Scientist: The target is threonylcarbamoyl-AMP synthase from Dorcoceras hygrometricum.

Target sequence: MEDYAQEAVKVVKVGKVITVPTDTLYGFACSMDAVHRIYEIKGRKYTSPLAICVGDVEDIQHFVVTDHLPNGLLNSLLPGPVTLVLRRGVSSILEKSLNSGLESIGVRVPDCNFIRLIARGSGSALALTSANLSGHTSSLDIKDFENLWKYCAYIYDGGVIPSDRAGSRVVDLTEP

Starting nanobody, numbered sequentially along the chain: EVQLVESGGGLVQAGGSLRLSCVASGITDSGGNMAWYRQPPGNERDWVATIIGGLTSYADSVKGRFTVSRDNAKNTLYLQMNSLEPEDTATYYCWDAIHEIWGQGTLVTVSS

In silico complex, binder last:
Amino acid sequence: MEDYAQEAVKVVKVGKVITVPTDTLYGFACSMDAVHRIYEIKGRKYTSPLAICVGDVEDIQHFVVTDHLPNGLLNSLLPGPVTLVLRRGVSSILEKSLNSGLESIGVRVPDCNFIRLIARGSGSALALTSANLSGHTSSLDIKDFENLWKYCAYIYDGGVIPSDRAGSRVVDLTEP
Amino acid sequence: EVQLVESGGGLVQAGGSLRLSCVASGITDSGGNMAWYRQPPGNERDWVATIIGGLTSYADSVKGRFTVSRDNAKNTLYLQMNSLEPEDTATYYCWDAIHEIWGQGTLVTVSS
């Protein structure tokens, strides 16, 4: 696993998109400066929301506004199959084109060591979205999106993700 | 330096077979996305087949007739083309997605 993650980090750092399993669905992931490639694959407009994957819960504060949250709240929800919606803030280091025009962004720390290792190795966060065309059903098996394989530099096959985990739970934490 | 060199093209009768090779040098990652494209005379370059790790995917026009494979020990990508049709006439190019490089191409001519 760690060897594959180190290879994945190298691929992500040169601006390519990979397919990775998560604790919920298969995802397309890339570095923050390569997010345009995900939009090209998905057919999404820049204003369509993507999430970021952060490797460690304590690093979330570098990307989004968290100072209004009770102590311990983030660690009670993450890691896990949860997407936290938080305000970007004026001091965020996130790529401006990611969710352009939107004040908030989804944040994931998946309960999945592989993608977390890649996020850590990237030195920042990963742009992350489900591995499907925009508006189509999400993918639990790499075979569910065979028509999109050609757009990915690597595909990391973690097997079939259990069907009872069709997506992350969204929790809006933008307000005090 | 990453370099791709295709070979194996030529003239073949309809219904025949050819195997194309693409020798890669300077590539150290054995599971990355590599692909075959083809450019018919006077037309744009079209996707033919992709291999990523052990996974393969094909354009509808070649599915069941063409097989892409990779020999990691030789750093070589192959395209086995069976039941060739005149419409398969094209210059065939090897593509490495990670480094975004093309080979020089190898011409396949399928006579009726």

Colleague: All structures and binding effects here are computed predictions rather than measurements.

Scientist: What happens with the nanobody mutations G32→Y in CDR1 and I98→M in CDR3?

Colleague: Predicted binding is essentially unchanged, so the starting design remains the current lead. G32 only grazes target A153 and Y154, whereas tyrosine hydrogen-bonds to E7 and rests against V11 and Y154. Methionine at 98 trades target Y154 for V11 and V14. New hydrogen bonds form elsewhere, but binder W47 loses target K150 and binder L55 loses target I155. The gains and losses may cancel.

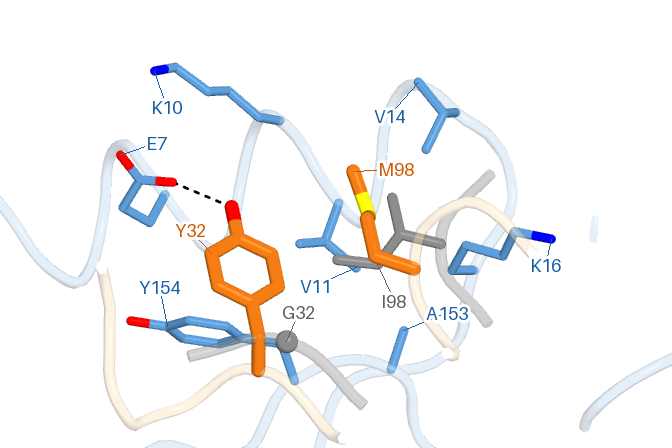
G32→Y and I98→M near target E7, V11, V14 and Y154, with old side chains gray, new ones orange and target residues blue. Each close-up shows one of several predicted models, with close polar atoms joined by dashes; the discussion ignores those that don't recur across predictions.

Scientist: And G31→W with G32→M?

Colleague: That pair is predicted to impair binding severely. Both CDR1 glycines lie just within reach of target Y154, and the mutant has no reliable pose. Two bulky side chains might crowd the loop or restrict its backbone.

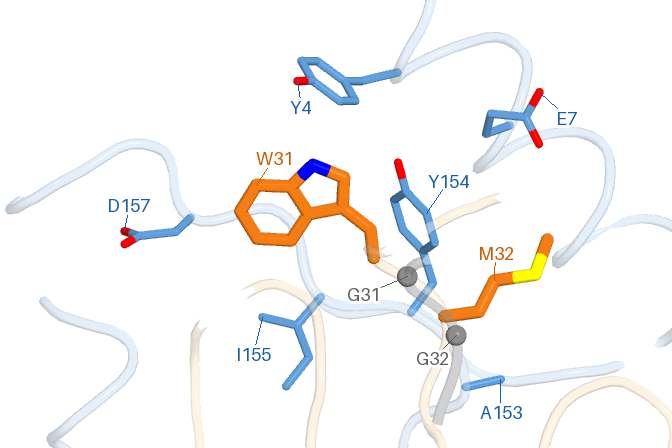
G31→W and G32→M near target Y4, E7 and Y154.

Scientist: What about G31→S with L55→S in CDR2?

Colleague: Again, the mutations are predicted to impair binding greatly, leaving the placement uncertain. Binder L55 normally sits against target I142, W149 and I155, a hydrophobic patch. A small, polar serine would probably cover it poorly, though the change at 31 could also contribute.

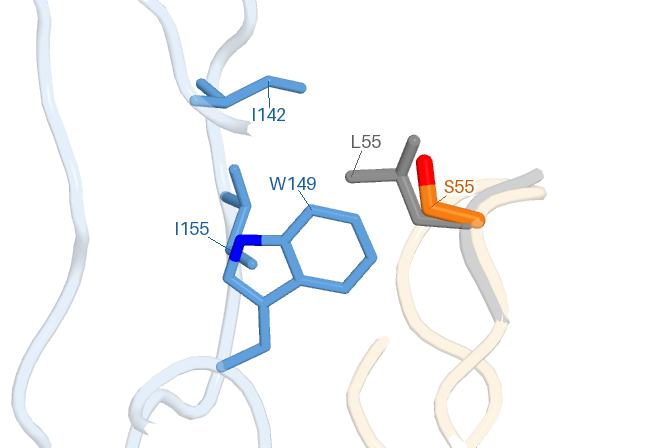
L55→S by target I142, W149 and I155, with the mutant laid onto the earlier pose.

Scientist: Suppose we take L55→I and T56→E.

Colleague: This mutant is predicted to impair binding badly too, and no dependable pose emerges. Isoleucine stays hydrophobic but branches closer to the backbone, which may fit the patch less well. Binder T56 brushes target E146 and W149, so glutamate there could bring two negative charges together.

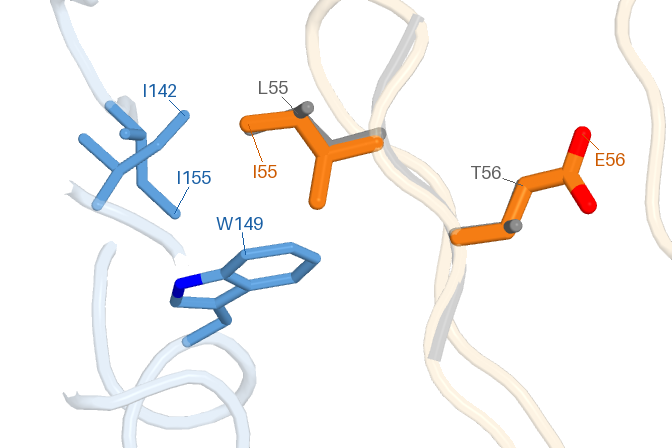
L55→I and T56→E near target I142, W149 and I155, superimposed on the earlier pose.

Scientist: How does G32→L with L55→H fare?

Colleague: It is predicted to impair binding, though less drastically. Leucine adds bulk where glycine hardly meets target A153 and Y154, while histidine brings a polar ring to the hydrophobic patch. Without a trustworthy pose, either remains a possible cause.

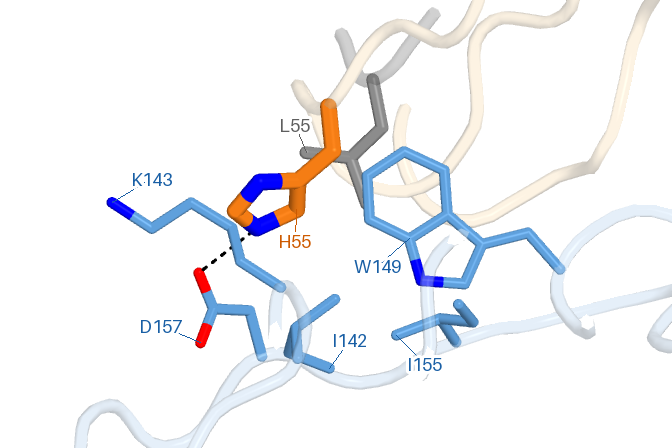
L55→H beside target I142, W149 and I155.

Scientist: And G31→R with I52→V in CDR2?

Colleague: Together they are predicted to improve binding substantially, and this mutant becomes the current lead. Where glycine only grazed target Y154, arginine lies against Y4 and Y154 and forms a salt bridge with E7. Its long side chain suits aromatic rings beside an acidic residue. The smaller valine at 52 keeps target Y154 and I155 but gives up W149. The new contacts suggest arginine drives the gain, although neither mutation appears alone.

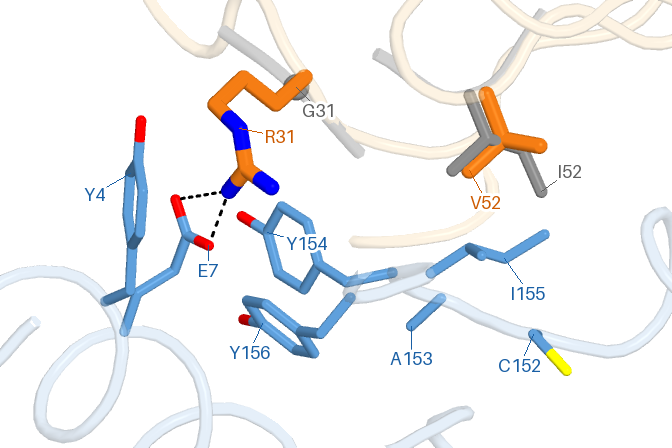
G31→R and I52→V with target Y4, E7, Y154 and I155.

Scientist: Building on that, what do L55→R and I98→L do?

Colleague: They are predicted to impair binding sharply, with no convincing pose. Arginine puts a charge where leucine covers the hydrophobic patch. In the current lead, binder I98 touches target V11, A153 and Y154, and leucine's different branching might disturb that fit.

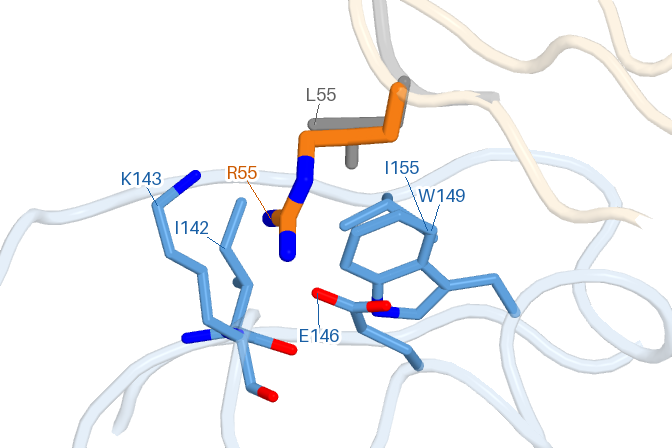
L55→R near target I142, W149 and I155, with the mutant placed on the earlier pose.

Scientist: What about T50→F in CDR2 and E100→D in CDR3?

Colleague: These are predicted to impair binding heavily. Binder T50 rests against target K150, where a phenyl ring may not fit. Binder E100 forms salt bridges with target K16 and R37, and aspartate keeps the charge with less reach. The mutant's position is too uncertain to say which contacts survive.

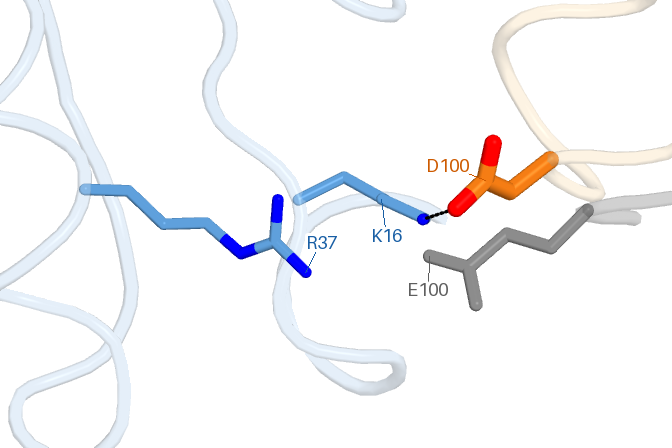
E100→D with target K16 and R37.

Scientist: And T56→M with I98→K?

Colleague: That combination is also predicted to impair binding greatly, and it lacks a reliable pose. T56 has only slight contact with target W149, which says little about methionine's effect. Lysine at 98 would place a charge against the largely nonpolar surface of target V11, A153 and Y154, near the positive K16, plausibly a poor match.

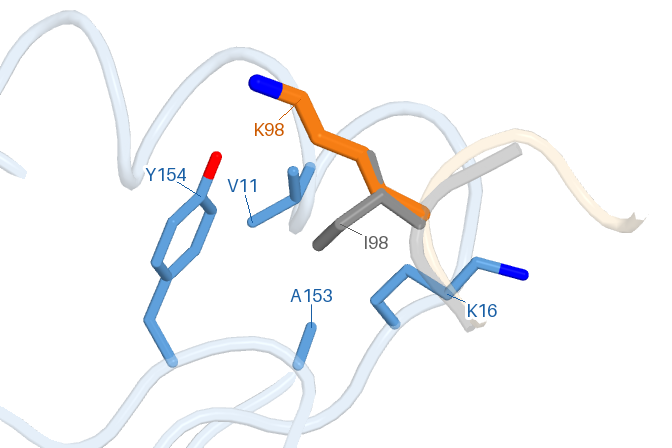
I98→K near target V11, K16, A153 and Y154, overlaid on the earlier pose.

Scientist: What comes of R31→N and G32→V?

Colleague: The pair is predicted to impair binding by a wide margin. Asparagine contacts and hydrogen-bonds to target Y154 and I155, the latter backbone to backbone, but arginine's E7 salt bridge and Y4 contact disappear. Valine, like glycine, scarcely touches target A153 and Y154. Binder D29 shifts from target Y154 to Y4, and binder L55 loses target I155. The new contacts apparently cannot compensate.

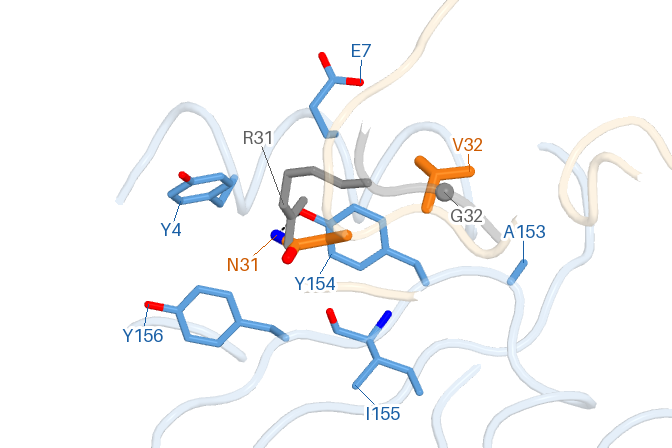
R31→N and G32→V with target Y4, E7, Y154 and I155.

Scientist: How about V52→Y and T56→L?

Colleague: They are predicted to impair binding severely, with no settled pose. Valine fits against target Y154 and I155, and tyrosine may be too large there. Leucine replaces a threonine that only skims target W149, and its share of the effect is unclear.

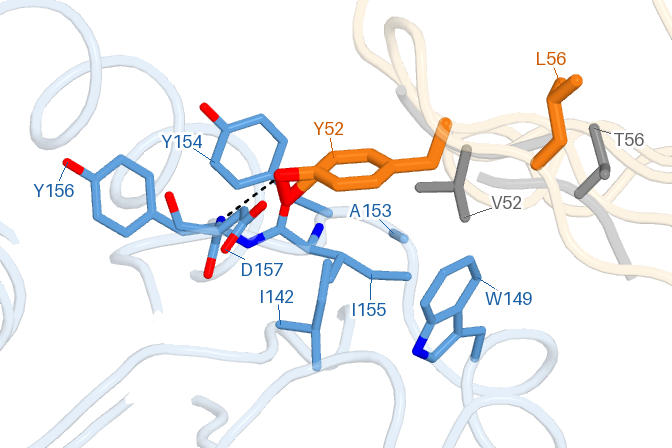
V52→Y and T56→L near target W149, Y154 and I155.

Scientist: And R31→K with V52→I?

Colleague: These conservative swaps are predicted to impair binding, though more moderately. Lysine keeps the salt bridge to target E7 and the contact with Y154, but misses Y4. Isoleucine regains target W149 alongside Y154 and I155. Arginine's flat guanidinium group may offer more than charge alone, or valine may simply fit better at 52.

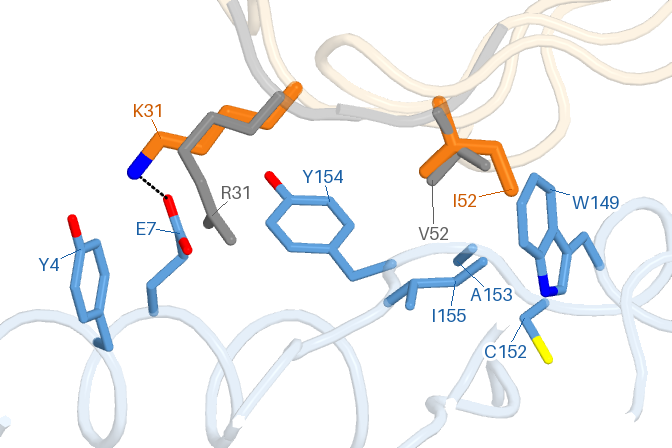
R31→K and V52→I with target Y4, E7, W149 and Y154.

Scientist: What about R31→G with L55→S?

Colleague: This mutant is predicted to impair binding drastically and cannot be placed with confidence. Glycine removes the side chain that reaches target Y4, E7 and Y154, while serine takes away leucine's cover of the hydrophobic patch. Two anchoring points are probably weakened at once.

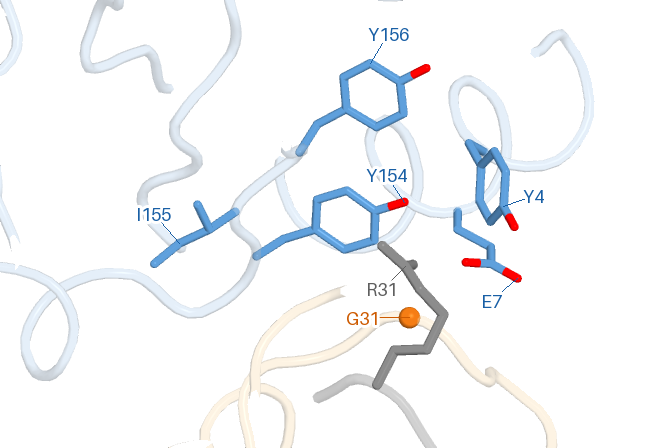
R31→G near target Y4, E7 and Y154.

Scientist: And N33→P in CDR1 with E100→D?

Colleague: Those are predicted to impair binding greatly, again without a dependable pose. Binder N33 hydrogen-bonds to the backbone of target K150 and C152, and pairs its own backbone with A153. Proline has neither the side-chain amide nor a backbone NH, so it would probably break that network. Aspartate also shortens the reach toward target K16 and R37.

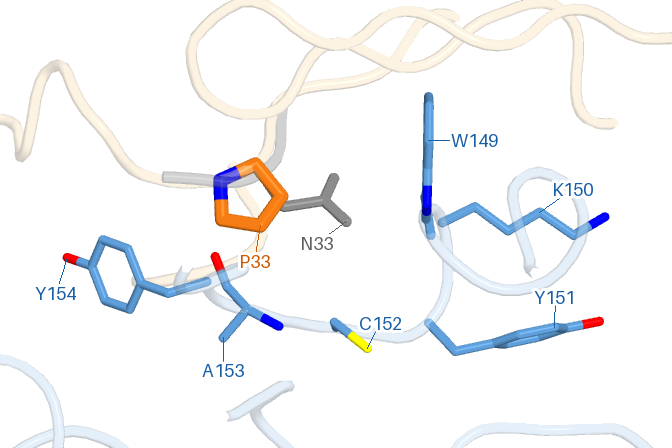
N33→P near target K150, C152 and A153, with the mutant laid onto the earlier pose.

Scientist: What happens with G54→R in CDR2 and E100→D?

Colleague: This pair is predicted to improve binding, and it becomes the current lead. The contacts do not explain why. Neither glycine nor arginine at 54 touches the target consistently, and aspartate gives up both salt bridges, merely grazing target K16. Those bridges therefore seem dispensable, which points toward T50→F and N33→P as the likelier problems in the earlier E100→D mutants.

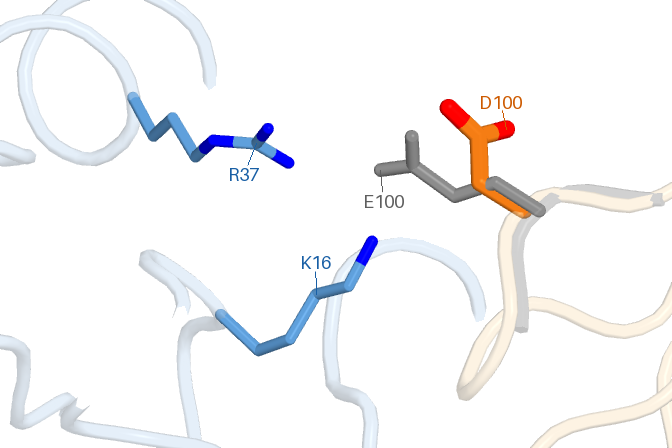
E100→D alongside target K16 and R37.

Scientist: Which design is best overall?

Colleague: The one carrying G31→R, I52→V, G54→R and E100→D. It is predicted to bind far better than the start, with a confidently modelled interface.

Final sequence: EVQLVESGGGLVQAGGSLRLSCVASGITDSRGNMAWYRQPPGNERDWVATIVGRLTSYADSVKGRFTVSRDNAKNTLYLQMNSLEPEDTATYYCWDAIHDIWGQGTLVTVSS

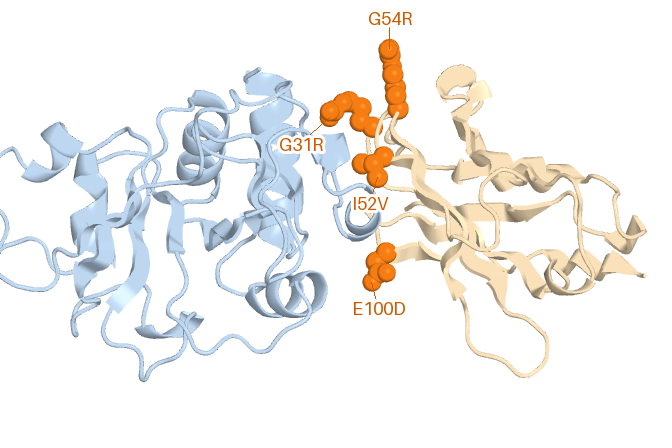
The final complex, with the target pale blue, the binder pale orange and side chains that differ from the start as orange spheres.

Scientist: So what does this target want from a binder?

Colleague: The predictions favor a nanobody gathered around the target strand at Y154 and I155. They prefer arginine at binder 31, spanning target Y4, E7 and Y154, and asparagine at 33 to hydrogen-bond with the target backbone. Compact hydrophobic residues cover the nonpolar surfaces: V52 on target Y154 and I155, L55 on I142, W149 and I155, and I98 on V11, A153 and Y154. Binder D29 adds a hydrogen bond to target Y154 despite lying near the like-charged E7. Binder W47 and T50 rest on target K150, and the backbone of binder A97 hydrogen-bonds to target K16, while salt bridges from position 100 appear optional.

The predictions disfavor large rings at binder 50 or 52, proline at 33, lysine at 98, and every replacement tried for L55 or R31. Because all mutations come in pairs, these preferences at single positions remain inferences.